The target is an Imm8 family immunity protein from Alphaproteobacteria.

Target sequence: MKAEIKRFCIWDDHSQQFYPEDPEYFFAMVDMDIGPADSEGGDIFTLMVCTPRWFEENIMTSRPDEPTHETVRKNIFGRHYLFVHTYDEDEIEKEVQWIVDRVKGKDWGEIAPRLSRYFGWEYEDYNQYGGLPASF

Starting binder: GMTREEVLEAIRELTENFINNMEALAEFAEEVASSEEPYKSDETEIEINYMWITRRFPLLLERLFKALEAVQ

Every structure and outcome here is a computed prediction, and none has been tested by experiment.

Q: Do the binder mutations L14F and S41Q help or harm binding?

A: They are predicted to harm it. Binder Leu14, in helix 1, has no lasting target contact, while Ser41, in helix 2, rests against target Ile59 and hydrogen-bonds to Ser62 and Lys74. Glutamine may be too long there, but the mutant cannot be placed reliably. The starting design remains the baseline.

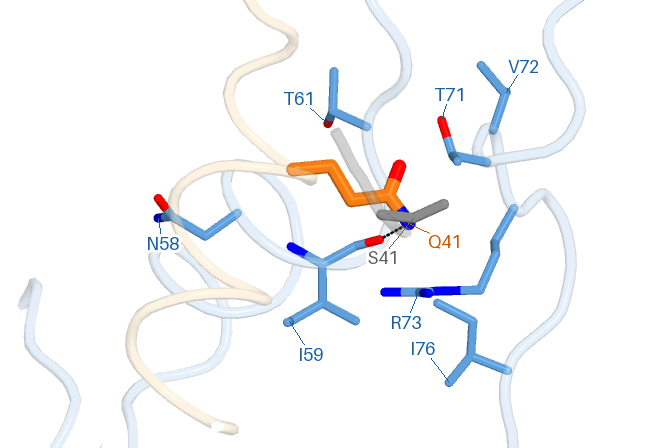
S41Q near target Asn58, Ile59 and Thr61, with the old side chain gray, the new one orange and target residues blue. Dashes in these pictures mark polar contacts in a single prediction; the discussion ignores those that don't recur across predictions.

Q: Does binding rise after R56Q and R63D?

A: No, predicted binding falls. On binder helix 2, Arg56 hydrogen-bonds to target Thr46 and the Trp121 backbone, and binder Arg63 forms salt bridges with target Asp43 and Glu122. The new arrangement is uncertain, but those acids would plausibly repel an aspartate.

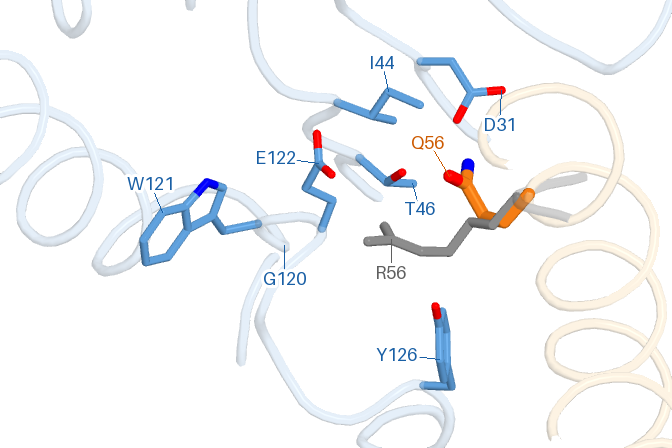
R56Q overlaid on the baseline pose, near target Thr46, Trp121 and Glu122.

Q: Do L14I and R63N damage the interface?

A: Yes, binding is expected to suffer, and no dependable binding mode emerges. Since binder Leu14 has no steady partner, the likelier cause is neutral Asn63, which cannot replace the salt bridges to target Asp43 and Glu122.

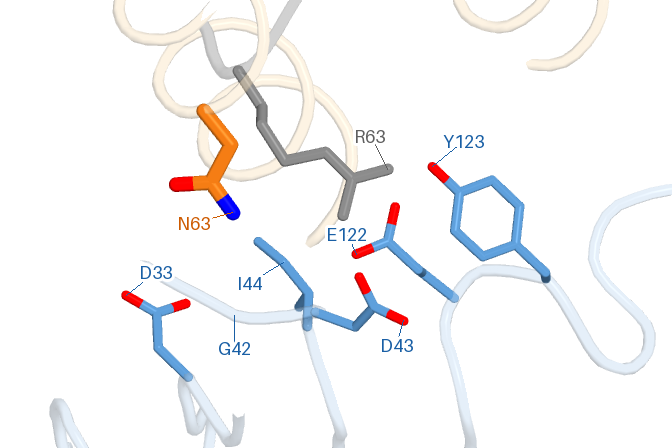
R63N near target Asp43, Glu122 and Tyr123.

Q: With W52Y and L59D, is the binder better, worse or equivalent?

A: Worse, as modelled. On helix 2, binder Trp52 lies against target Met29, Thr46, Gly120 and Tyr129, and binder Leu59 against target Asp31 and Ile44. The new contacts are unresolved, but tyrosine may cover less surface, and aspartate may be repelled by target Asp31.

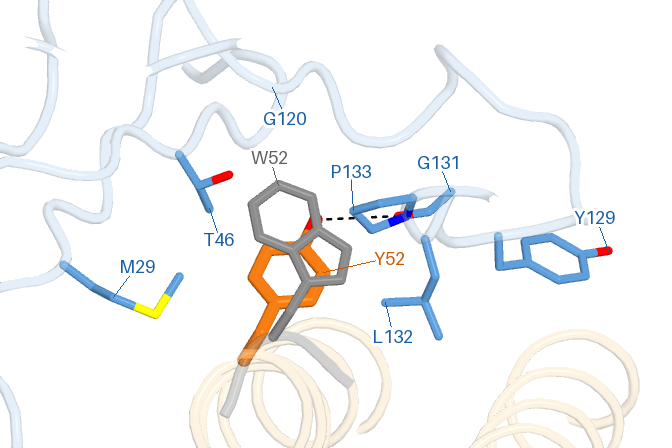
W52Y near target Met29, Thr46, Gly120 and Tyr129.

Q: Do L14Y and Y39N help or harm?

A: They harm predicted binding and leave the binder's placement in doubt. Binder Leu14 has no regular contact to lose, but Tyr39, in a loop, leans on target Ser62, Arg63 and Pro64. A small asparagine probably cannot cover that stretch as the ring does.

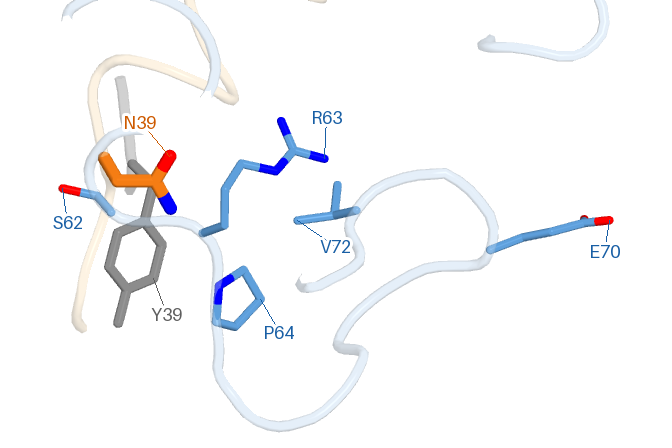
Y39N near target Ser62, Arg63 and Pro64.

Q: Does binding rise with N49P and W52M?

A: No, it is computed to fall, with no trustworthy fit. Binder Asn49 touches target Leu132 from within helix 2, where proline would remove a backbone hydrogen bond and could bend the helix. Losing the tryptophan ring over target Met29 may add to the cost.

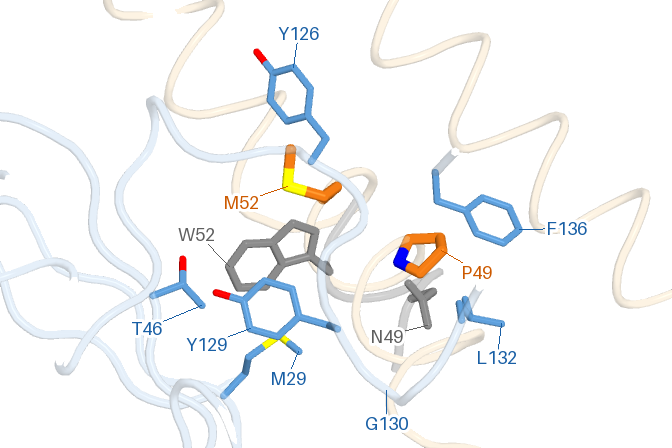
W52M and N49P overlaid on the baseline pose, near target Met29, Thr46 and Leu132.

Q: Would I19E and E47R damage the interface?

A: No, predicted binding benefits greatly. Binder position 19, in helix 1, has no steady contact before or after. On helix 2, Glu47 has none either, but Arg47 forms a salt bridge with target Asp13. Binder Met51 also gains contact with that aspartate, and binder Arg55 a hydrogen bond to target Gln16. Offering a positive charge to this acidic loop is the likely reason, though the mutations are not tested apart. Both enter the baseline.

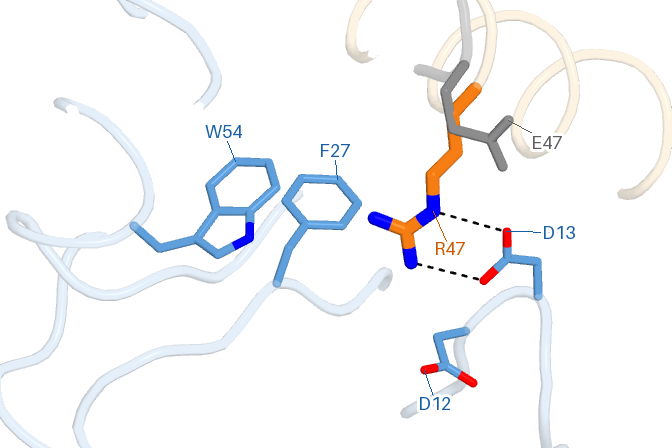
E47R near target Asp12, Asp13, Phe27 and Trp54.

Q: How do W52R and R55Y leave the binder: better, worse or equivalent?

A: Far worse, by prediction. Binder Arg52 still touches target Met29 but gives up Thr46 and Met48. Binder Tyr55 stays against target Trp11 and Asp31 and hydrogen-bonds to Arg7, yet loses the Asp31 salt bridge and the Gln16 hydrogen bond. Binder Leu60 also leaves target Ile44. Removing a positive charge near target Arg7 apparently cannot repay these losses.

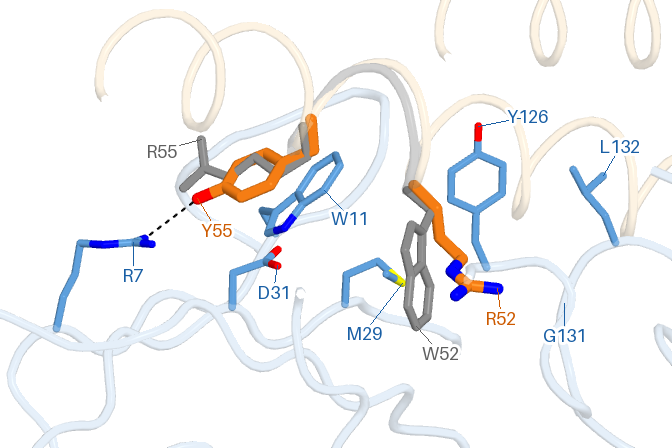
R55Y and W52R near target Arg7, Trp11, Met29 and Asp31.

Q: Do N21H and A24Y help or harm?

A: They do great harm in the prediction. On helix 1, binder Asn21 meets target Pro133, and binder Ala24 just grazes target Leu132. Two rings may crowd this end of the target chain, although the mutant's position is too uncertain to tell.

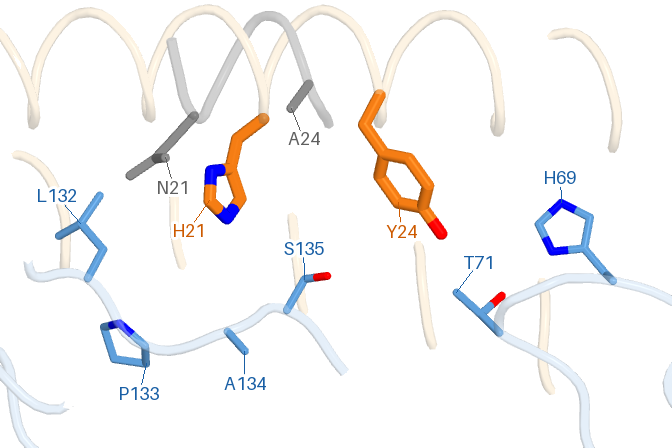
N21H and A24Y near target Leu132, Pro133 and Ala134.

Q: Does binding rise after L25F and E37K?

A: No, predicted binding falls sharply, and no convincing complex forms. Neither binder Leu25, in helix 1, nor Glu37, in the loop, consistently touches the target in this baseline, so the contacts do not explain the drop.

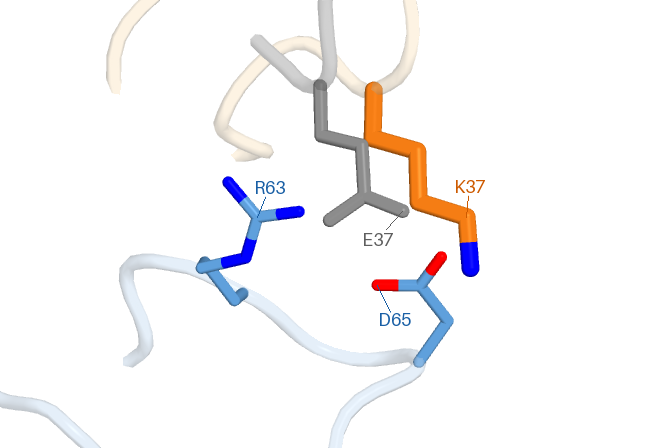
E37K near target Arg63 and Asp65.

Q: Is the interface damaged by S41E and R55M?

A: Yes, binding is expected to suffer badly. In the baseline, binder Ser41 hydrogen-bonds to the backbone of target Thr61, and binder Arg55 pairs with target Asp31. The mutant's contacts are unclear, but a charged glutamate cannot donate that hydrogen bond, nor can methionine form a salt bridge. Either loss could matter.

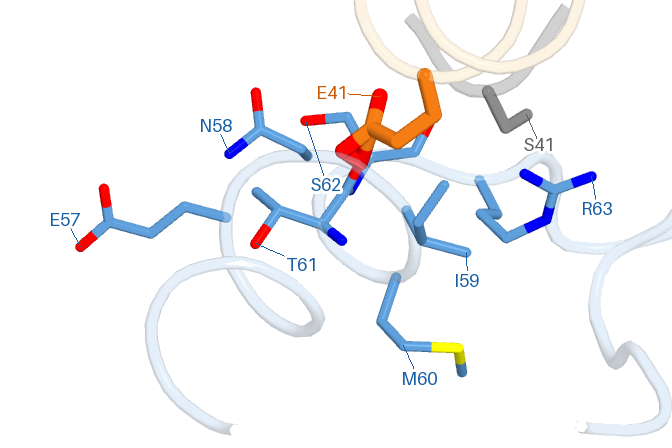
S41E near target Ile59, Thr61 and Ser62.

Q: Do N17Q and N49H give a better, worse or equivalent binder?

A: A far worse one, as computed. Binder Asn17, in helix 1, touches target Phe136, and binder Asn49 touches target Tyr129 and Leu132. Larger side chains may fit poorly against the target's tail, though without a reliable structure that is a guess.

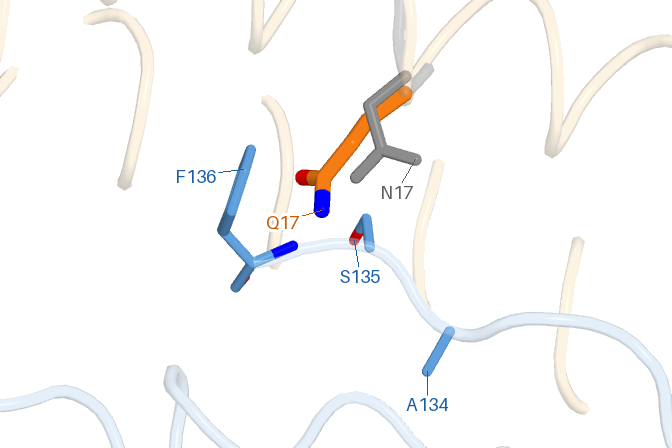
N17Q overlaid on the baseline pose, near target Ala134, Ser135 and Phe136.

Q: Is a step to I53R and R63S helpful or harmful?

A: Very harmful to predicted binding, with no settled placement. Binder Ile53, in helix 2, has no persistent target contact, so arginine might disturb the binder's own packing. Serine at binder position 63 cannot keep the salt bridge to target Glu122, echoing the aspartate and asparagine tried there.

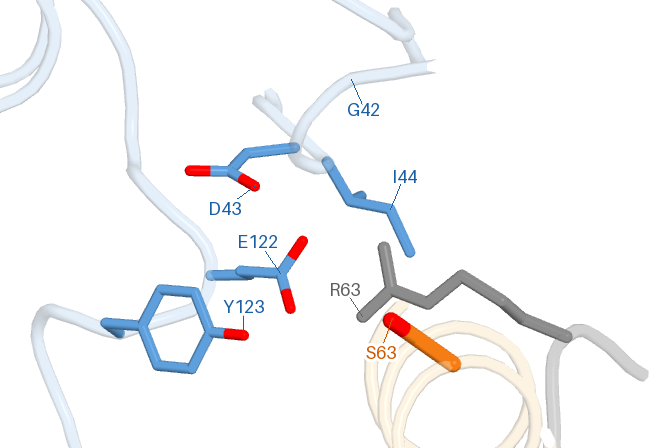
R63S near target Asp43, Ile44 and Glu122.

Q: Does binding rise after L60Q and R63K?

A: Yes, it is predicted to rise. On helix 2, binder Gln60 keeps leucine's contact with target Ile44, drops Phe136 and adds a hydrogen bond to Glu122. Binder Lys63 bridges target Asp43 as well as Glu122, touches Ile44 and hydrogen-bonds to the Gly42 backbone. Elsewhere, binder Glu37 gains target Pro64 and His69, while some packing is lost, including binder Leu59 on target Ile44. A hydrogen-bond donor and a retained positive charge seem to suit this acidic patch, and both mutations join the baseline.

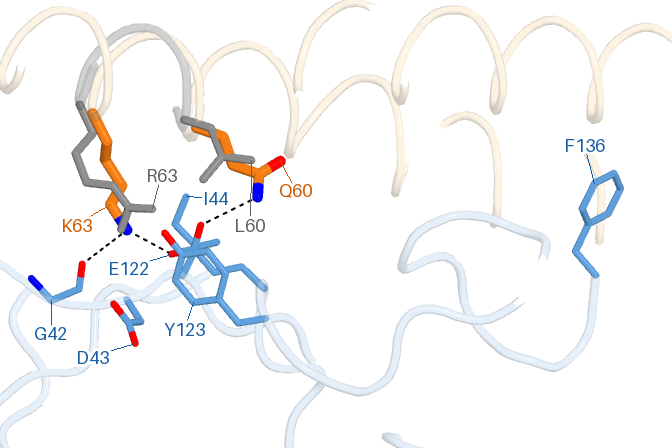
R63K and L60Q near target Gly42, Asp43, Ile44 and Glu122.

Q: Do E37R and R47L damage the interface?

A: Yes, modelled binding suffers severely, and the binder's position becomes uncertain. Binder Glu37 hydrogen-bonds to target His69 in the baseline, and binder Arg47 pairs with target Asp13. Leucine cannot keep that salt bridge, a plausible cause, though reversing the loop's charge may also contribute.

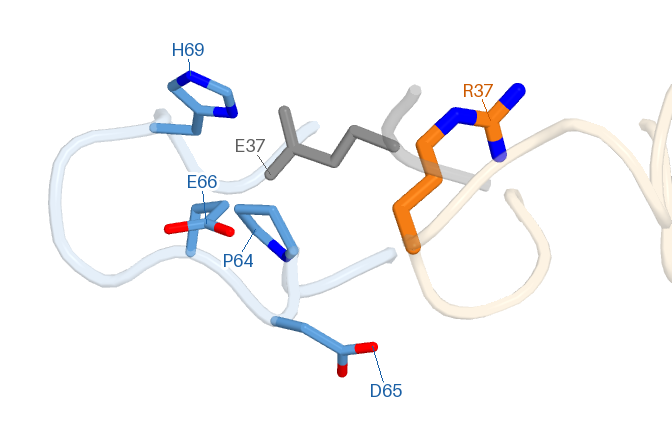
E37R overlaid on the baseline pose, near target Pro64, Asp65, Glu66 and His69.

Q: With S35H and P58E, is the binder better, worse or equivalent?

A: Better, by prediction. In the binder's loop, His35 reaches target Thr68, where serine had no steady partner. Binder Phe28 gains target His69 and Val72, and binder Ser41 bonds to the backbone of target Ser62, while binder Glu37 loses its contacts. Binder position 58 has no lasting contact either way, but removing proline may steady helix 2. The credit cannot be divided, and both mutations pass into the baseline.

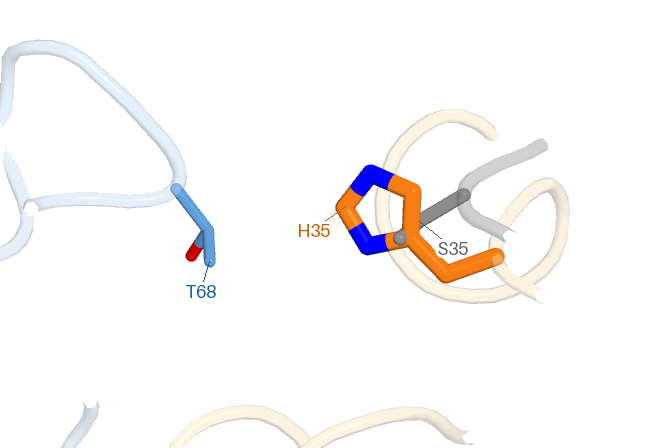
S35H near target Thr68.

Q: Do W52F and Q60K help or harm?

A: Neither, really, in the prediction. Binder Phe52 keeps target Thr46 and trades Met29, Met48 and Gly120 for Tyr129. Binder Lys60 leaves target Ile44 and hydrogen-bonds to the Glu122 backbone. A smaller hydrophobic ring seems tolerable, at least in this pairing. The baseline stays.

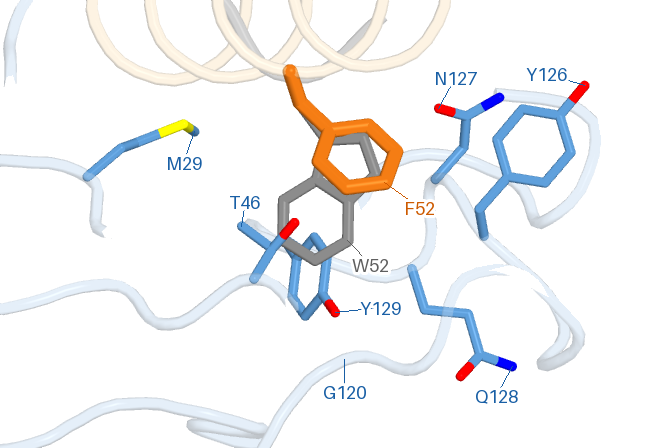
W52F near target Met29, Thr46 and Tyr129.

Q: Does binding rise after T44V and W52M?

A: No, computed binding falls. On helix 2, binder Val44 still touches target Trp54 and Asn58 but loses Ile59 and, lacking a hydroxyl, the hydrogen bond to the Asn58 backbone. Binder Met52 keeps target Met29 and Thr46 but loses Met48 and Gly120. The binder shifts, and its Phe28 leaves target His69 and Val72. Either mutation could be responsible.

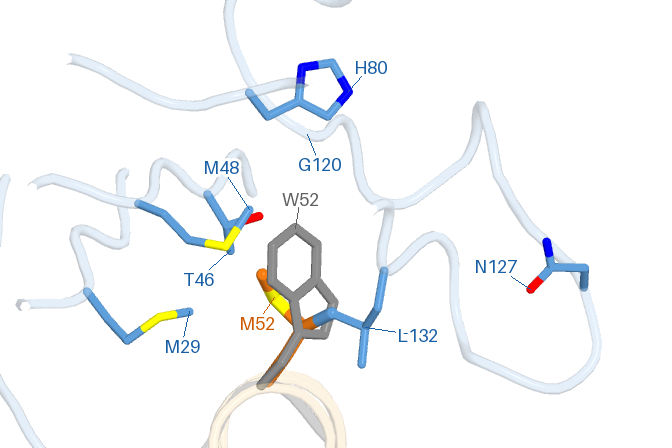
W52M near target Met29, Thr46, Met48 and Gly120.

Q: Would N21Q and R56M damage the interface?

A: No, binding is expected to hold. Binder position 21 loses only a glancing contact with target Phe136. Binder Met56 gives up hydrogen bonds to target Thr46 and Gly120 but lies against Ile44 and Glu122. Binder Trp52 now hydrogen-bonds to target Thr46, which may compensate. The baseline is unchanged.

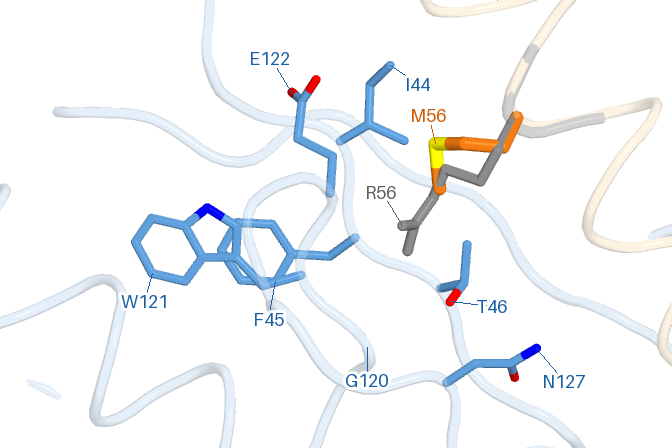
R56M near target Ile44, Thr46, Gly120 and Glu122.

The best design carries I19E, S35H, E47R, P58E, L60Q and R63K. Its interface is confidently modelled, and its predicted binding is far better than the starting binder's.

Final sequence: GMTREEVLEAIRELTENFENNMEALAEFAEEVASHEEPYKSDETEIRINYMWITRRFELQLEKLFKALEAVQ

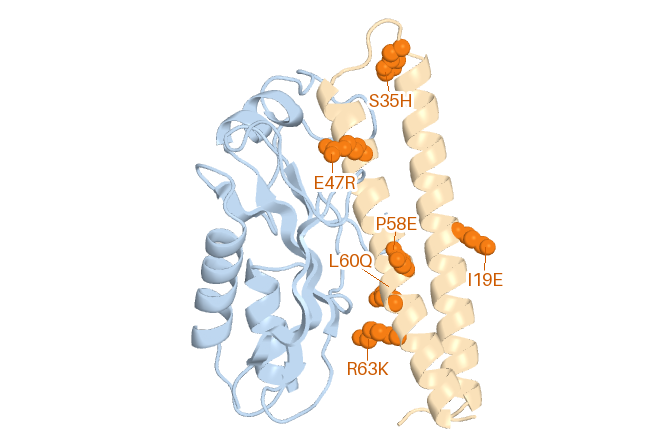
The final complex, with the target pale blue, the binder pale orange and side chains that differ from the start as orange spheres.

The predictions favor a binder whose helix 2 sets hydrophobic side chains among well-placed positive charges. Binder Ile48, Met51 and Trp52 together cover target Phe27, Met29 and Met48, and position 52 fares best as tryptophan or phenylalanine. Binder Arg47, Arg55 and Lys63 meet target Asp13, Asp31 and Glu122, respectively. Small hydroxyl side chains at binder positions 41 and 44 appear to suit the target's backbone, while binder Leu59 and Gln60 cover target Ile44. Rings at binder positions 28, 35 and 39 extend the interface onto the target loop around Thr68.

Because the mutations come in pairs, the cautions are inferences. The predictions argue against removing the positive charge at binder position 47, 55 or 63, putting proline into helix 2, placing an acid beside the target's acids, or enlarging the side chains that face its tail.